Variants of a minibinder against HslJ

The target is the heat shock protein HslJ from Arcicella.

Target sequence: MKKNIYRTVAVALLTTFVWACGITLDPTPLCGCSPVLSLSDIMVGKWNFVGYVKEDSLVIEKELVKASTAKFPVDLEIARNNTAQNINDLTINGKSAVNIYNGSMTLATSTSWRDWTGLTSGSLGQTKMAGSPTEMAFELKYFNSLLVSEQVKIEDGMNLLLRIKIPNDEMLFVRKR

Starting binder sequence: SEIEFSVRKAGAKNTYIATIKDDDENVKEVTFFVDVDDDDKDKRLKIDVFWDDDGDLMVVFTAKNGDSATIKVEANN

Predicted complex (target, then binder):
């Protein structure tokens, strides 16, 4: 009888830990206890530009490999347009290699935030400071690429990734801490 | 001054070659291994990137079964 009491207590304690640890074993549609984030909710925030991706190639400005320089990494801040009624109307701003910039983007209605979703760039304004030829070439490509954005996707990884599809390439960003 | 990082599948099973080129024609190759399911017809790897706590850019290649390899992208200083 005392031996059975020990087994009962041990099973109850182990069962309690399994239930606590296994609460997410089957994350079904009944996960309504967690808020559902929209694509625009996840996009809002600060991002660092990594480079351009085409198939299996990643092309990076050499200075971007070291994240600690004052000119790099290039950043992109995405925010809601405070004057817009549509949650998919976004503002962007940041610093490129030489100039700061601001603009707008409009996100298409998405059925899944993990899928490619339409993205349309609006206007882009920038300061007109001069830099080296290499810096100016990088910055021109960066701004022109933002202006021709077609689609966007969020991916989970070691950090959140933001992928912006442009003609022939993708721009790759990583979530800034 | 660009660095191109690319990956190709080698002839050996589960073997890949990463190529790091700069615009001065310097080329470095790194061989790495990722265990890809034999039954999976799509052998492509997911690309992931991050800056580590030391500020170095890291590139991660992940197969569908979760096996992965990580490569540091170095700038010559």

All structures and binding outcomes described here are computed predictions, not measurements.

The first design mutates phenylalanine 50 to tyrosine in the binder's fourth strand, where the ring rests on the target's Met158. Predicted binding goes down, so the starting binder remains the incumbent, the best design so far. Tyr50 still meets Met158, but the binder's Asp48 loses its hydrogen bond to that residue's backbone. The added hydroxyl may disturb the local fit.

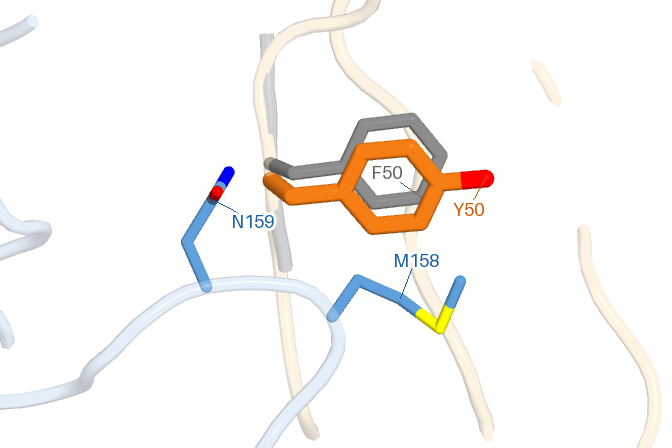
Phenylalanine 50 to tyrosine, with the old side chain gray, the new one orange, and the target's Met158 and Asn159 blue. The close-ups each come from a single predicted structure, whose polar contacts are dashed; the text counts only contacts that most of the models share.

Aspartate 48 to serine shortens the side chain that bonds to the backbone of the target's Met158. Judged against the incumbent, the predicted effect is about neutral, and the mutation is set aside. Ser48 only grazes the target's Leu161 and Arg163, while the binder's Ile47 settles against target residues Asp56 to Leu58. The hydrogen bond appears dispensable, or the new packing offsets its loss.

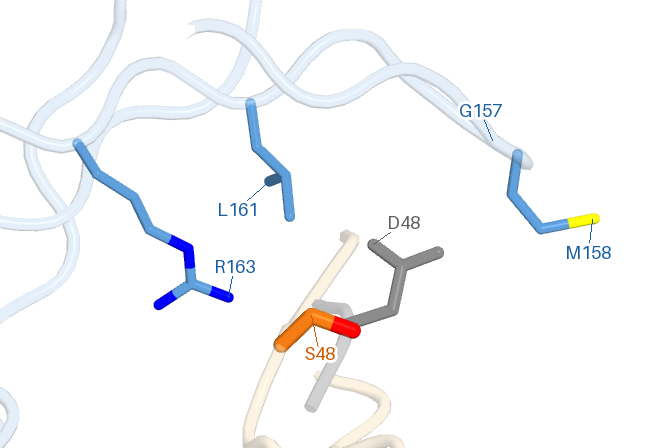
Aspartate 48 to serine, beside the target's Gly157, Met158, Leu161 and Arg163.

Aspartate 48 to proline replaces the same hydrogen-bonding residue with a ring. The computed outcome is a large loss, and the incumbent stands. No reliable bound arrangement emerges. Since serine is tolerated, the likely cause lies in the backbone: proline lacks an amide hydrogen and fits poorly within a strand.

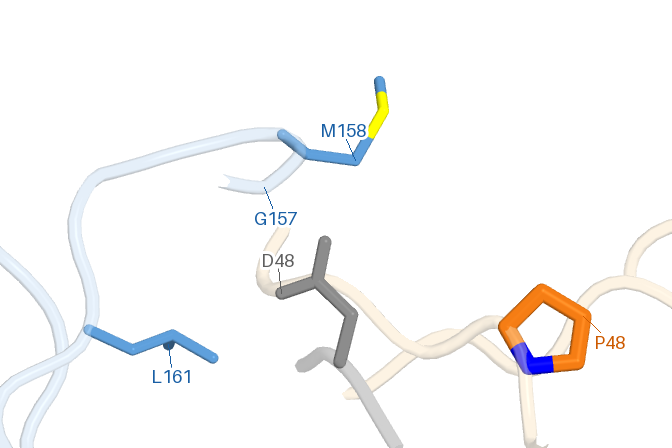
Aspartate 48 to proline, laid onto the earlier design's pose near the target's Gly157, Met158 and Leu161.

Valine 73 to isoleucine enlarges a sixth-strand residue that only brushes the target's Val65. Predicted affinity rises, and this design becomes the incumbent. Ile73 reaches the target's Ile60, and the binder shifts, bringing its Asp48 against the target's Asn159 while its Val7 loses a backbone bond to the target's Asp56. Either the added hydrophobic contact or the new seating could account for the gain.

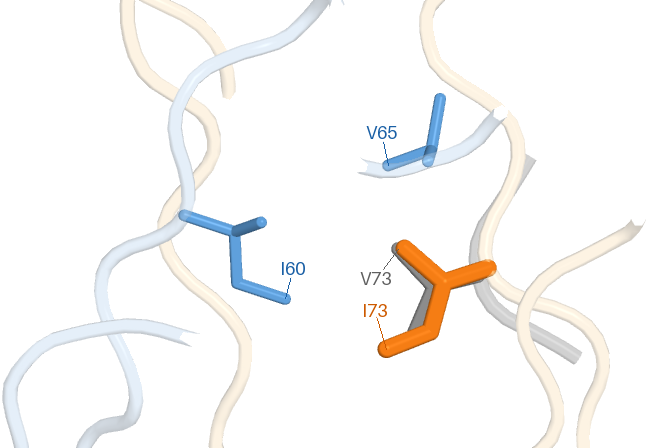
Valine 73 to isoleucine, with the target's Ile60 and Val65.

Phenylalanine 5 to asparagine alters the first strand, where Phe5 both lies against the target's Leu58 and pairs with its backbone. Next to the incumbent, this design is predicted to bind far worse, and it is dropped. It cannot be placed on the target with confidence. A polar amide is probably a poor partner for leucine, and asparagine also tends to disfavor strands.

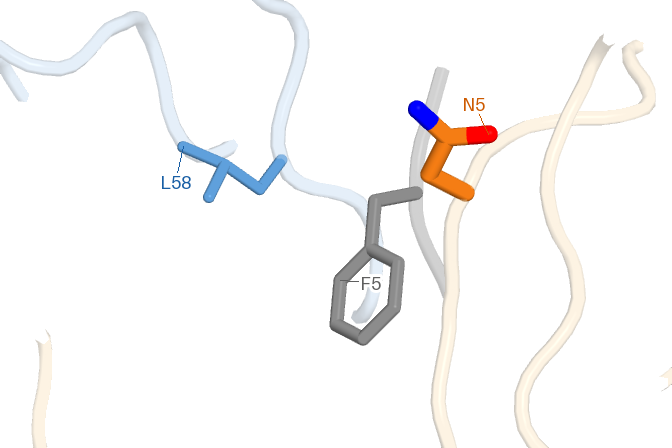
Phenylalanine 5 to asparagine, laid onto the earlier design's pose beside the target's Leu58.

Glutamate 4 to aspartate shortens a first-strand side chain that touches and hydrogen-bonds to the target's Ser57. The change hurts predicted binding and is not kept. Asp4 lies against the target's Val59 instead, and in the shifted complex the binder's Ile73 leaves the target's Ile60. The charge is unchanged, so lost reach is a plausible cause.

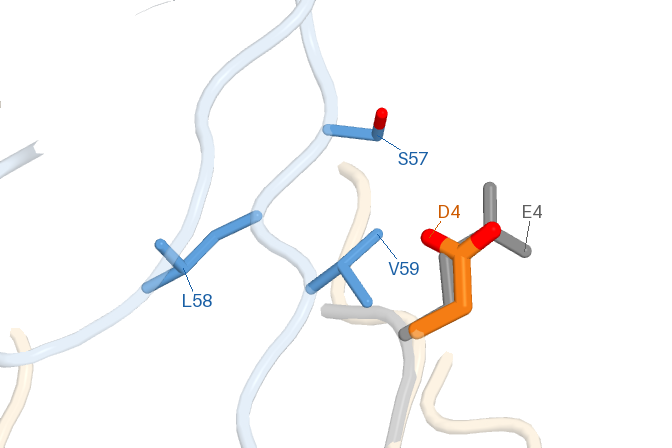
Glutamate 4 to aspartate, with the target's Ser57, Leu58 and Val59.

Glutamate 2 to aspartate makes the same substitution at a residue resting on the target's Val59. Modelled binding goes down sharply, leaving the incumbent in place. Asp2 keeps that contact, but the binder moves and the carboxylate sits close to the target's Glu61. Repulsion between the two acids probably contributes.

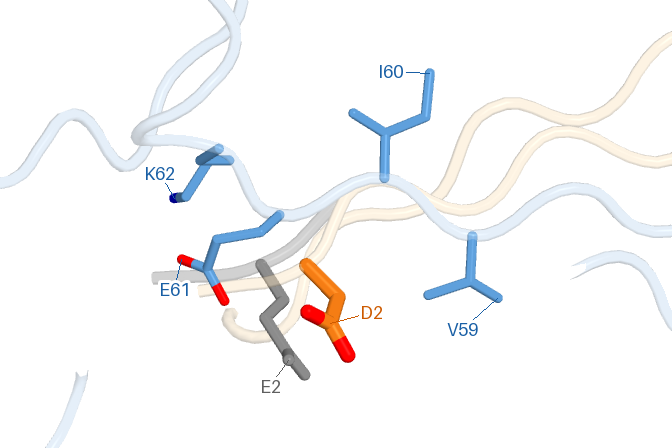
Glutamate 2 to aspartate, with the old binder laid onto the new pose beside the target's Val59, Ile60, Glu61 and Lys62.

The next design combines glutamate 2 to isoleucine, isoleucine 3 to tryptophan and tryptophan 51 to threonine. Glu2 touches the target's Val59, and Ile3 its Ile60 and Lys62. Trp51, in the fourth strand, lies among the target's Asn48, Val50, Ala67, Pro73 and Val174 and bonds to the backbone of its Leu64. The predicted effect is a large reduction, and none of the mutations is retained. Ile2 and Trp3 preserve or extend the old contacts, but Thr51 meets only the target's Ala70, and the binder's Asp56 loses its salt bridge to the target's Lys66. Removal of the broad indole at position 51 is the likeliest cause, although no design isolates it.

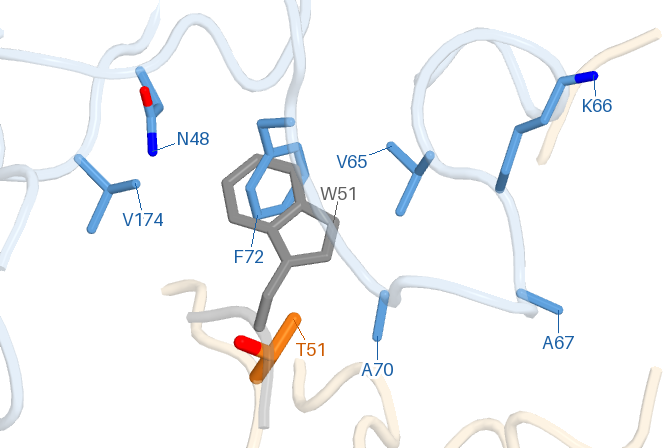
Tryptophan 51 to threonine, with the target's Asn48, Val65, Lys66, Ala67, Ala70, Phe72 and Val174.

Phenylalanine 50 to tyrosine recurs, now in the Ile73 incumbent, where Phe50 only skims the target's Asn159 and Arg177. The computed outcome is a large loss, and phenylalanine stays. Tyr50 settles on the target's Met158 as the binder shifts, and the binder's Asp48 gives up contacts with both Met158 and Asn159. In both backgrounds, the hydroxyl seems to unsettle this part of the interface.

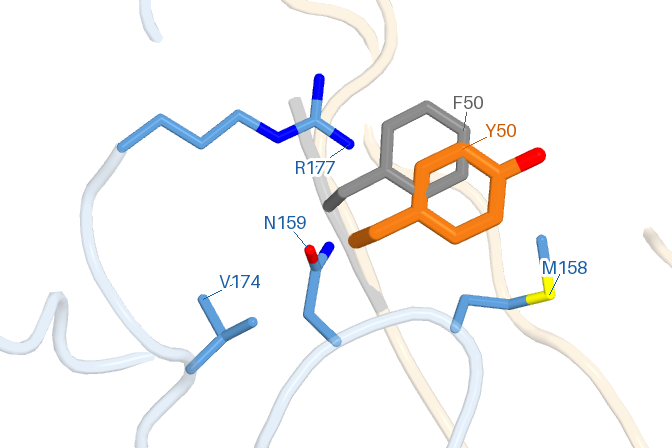
Phenylalanine 50 to tyrosine, with the target's Met158, Asn159, Val174 and Arg177.

Lysine 46 to aspartate reverses the charge of a fourth-strand residue lying against the target's Gly157. Predicted affinity falls steeply, and the incumbent is unchanged. There is no dependable complex to inspect, but the target's neighboring Glu155 and Asp156 would be expected to repel another acid.

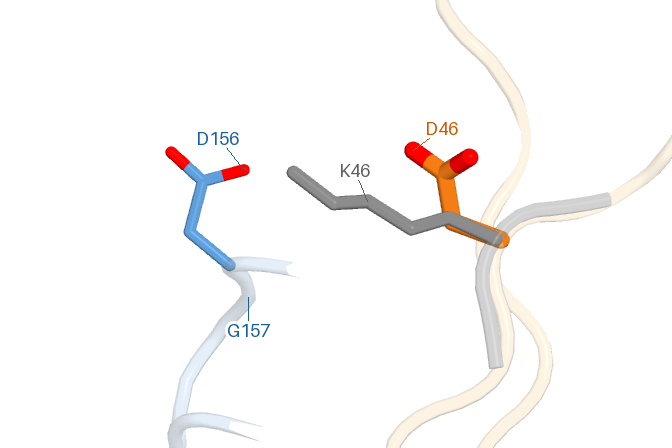
Lysine 46 to aspartate, laid onto the earlier design's pose near the target's Asp156 and Gly157.

Glycine 55 to aspartate adds a side chain where the fifth strand pairs with the backbone of the target's Ala67. This design is predicted to bind far worse than the incumbent and is discarded. Asp55 keeps the backbone bond, touches the target's Ser68 and forms a salt bridge with its Arg177. However, the binder moves, and its Asp48 parts from the target's Met158 and Asn159. These contacts do not clearly explain the loss; glycine may permit a backbone shape that aspartate strains.

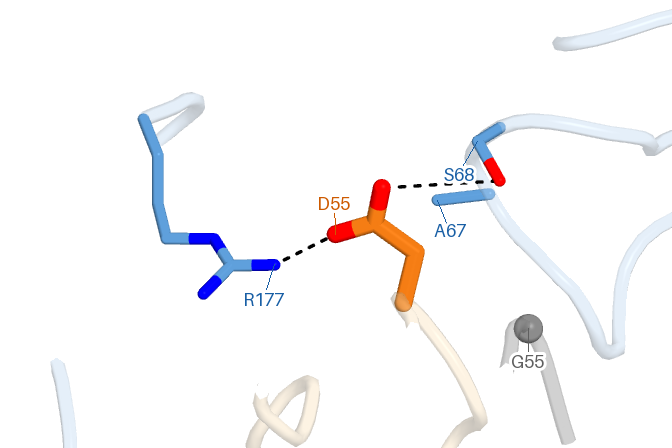
Glycine 55 to aspartate, with the target's Ala67, Ser68 and Arg177.

Valine 49 to alanine trims a fourth-strand side chain that presses on the target's Val50. The change helps predicted binding and gives a new incumbent. Ala49 makes only light contact with the target's Val50, Leu58, Leu161 and Leu172. The binder reseats, losing its Asp48 contacts with the target's Met158 and Asn159, while its Glu4, Phe5 and Val7 engage the target's Val59, Ile60 and Asp56, respectively. Much the same exchange accompanies the Asp55 design, so it cannot alone explain the gain. The smaller side chain may relieve crowding.

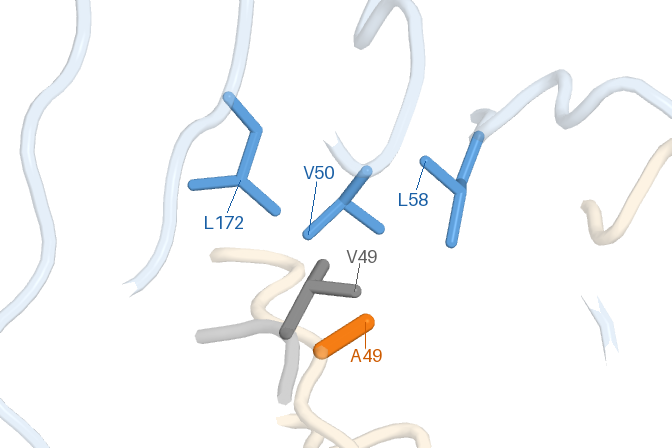
Valine 49 to alanine, with the old binder laid onto the new pose beside the target's Val50, Leu58 and Leu172.

Phenylalanine 5 to valine removes a ring that now lies against the target's Leu58 and Ile60. Predicted binding goes up, and the mutation is carried forward. The binder shifts, and Val5 keeps the backbone bond to Leu58 without the ring's packing. Taken with the asparagine design, this suggests that a nonpolar, strand-favoring residue matters more here than bulk.

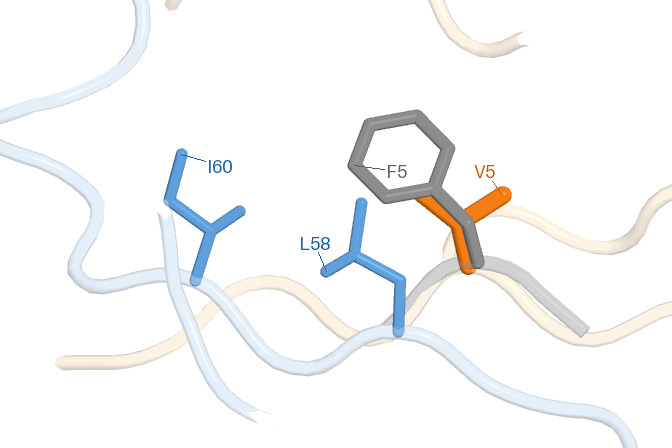
Phenylalanine 5 to valine, with the target's Leu58 and Ile60.

Serine 1 to glycine, glutamate 2 to tryptophan and lysine 28 to asparagine come together. Ser1 hydrogen-bonds to the target's Glu61 and Lys62, Glu2 rests on its Val59, and Lys28, in the third strand, has no lasting contact. The predicted effect is roughly neutral, so the incumbent stays. Gly1 bonds to both partners through its backbone, Trp2 only skirts target residues Val59 to Lys62, and Asn28 bonds to the backbone of the target's Tyr6. In the shifted complex, the binder's Asp22, Asp23 and Asp24 gather around the target's Lys62. These added polar contacts bring no evident net benefit, perhaps because water competes for them.

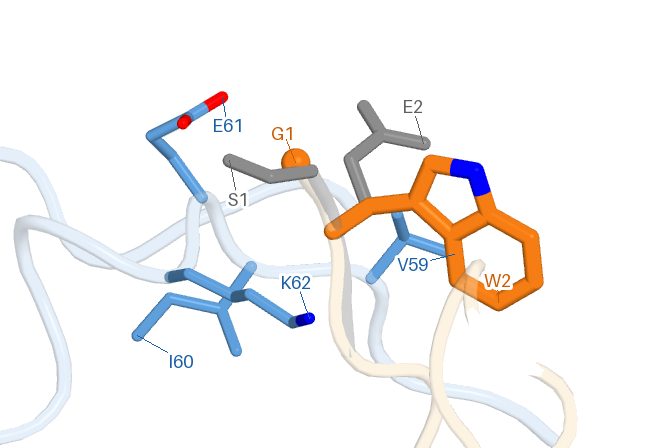
Serine 1 to glycine and glutamate 2 to tryptophan, with the old binder laid onto the new pose beside the target's Val59, Ile60, Glu61 and Lys62.

Another design joins glutamate 2 to tryptophan, aspartate 48 to serine and isoleucine 73 to valine. In the incumbent, Glu2 touches the target's Val59, and Ile73 now merely brushes its Val65. Asp48 lies on the target's Leu161 and pairs with its Arg163, but is also close to its acidic Glu155. The computed outcome is a gain, and all three mutations are kept. Each new side chain touches the target only lightly, while the binder's Asp22 and Asp23 again engage the target's Lys62. Removing acids near the target's Glu61 and Glu155 may ease repulsion, but no single mutation can be credited.

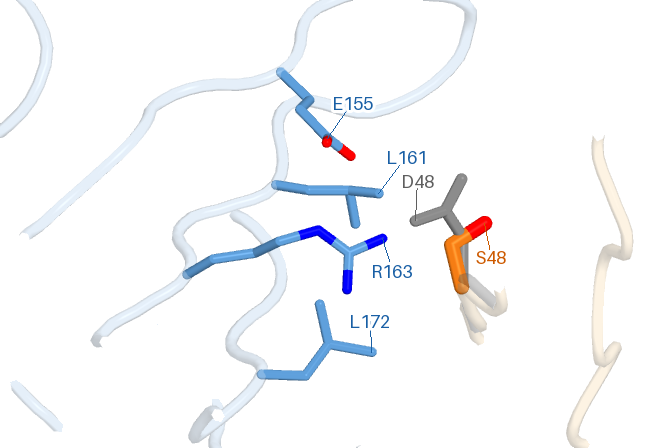
Aspartate 48 to serine, with the target's Glu155, Leu161, Arg163 and Leu172.

This design is the best of the series, with a confidently modelled interface and far better predicted binding than the start. It carries Trp2, Val5, Ser48 and Ala49, with position 73 back at valine.

Final binder sequence: SWIEVSVRKAGAKNTYIATIKDDDENVKEVTFFVDVDDDDKDKRLKISAFWDDDGDLMVVFTAKNGDSATIKVEANN

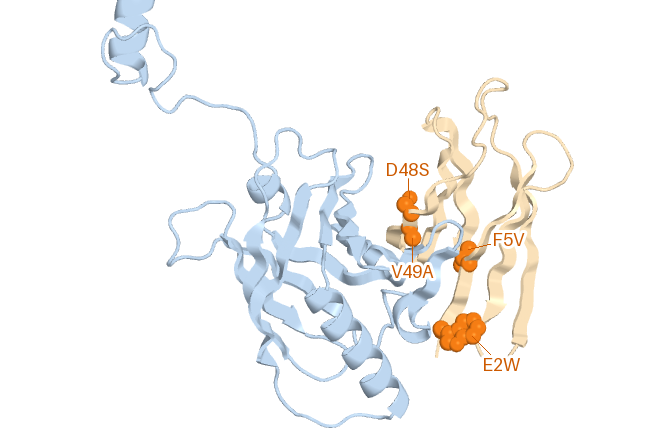
The whole final complex, with the target pale blue, the binder pale orange, and side chains that differ from the start as orange spheres.

The predictions favor a binder that pairs its backbone with this target: binder positions 3, 5 and 7 with the target's Ile60, Leu58 and Asp56, and binder Gly55 and Leu57 with its Ala67 and Val65. Tryptophan at binder position 51 appears to be the main side-chain anchor, lying among the target's Val50, Leu64, Ala67 and Val174 while hydrogen-bonding to the nearby backbone. Smaller nonpolar residues suit positions 5 and 49. Complementary charges surround this core, with binder Asp22 to Asp24 facing the target's Lys62, binder Asp56 facing its Lys66, and binder Arg44 and Lys46 facing its Glu55 and Glu155.

On the binder, the predictions also favor keeping glutamate at position 4, phenylalanine at 50 and glycine at 55. They disfavor aspartate at 2, 4, 46 or 55, asparagine at 5, proline at 48 and tyrosine at 50. Preserving the strands and avoiding like charges appear to count for more than simply adding contacts.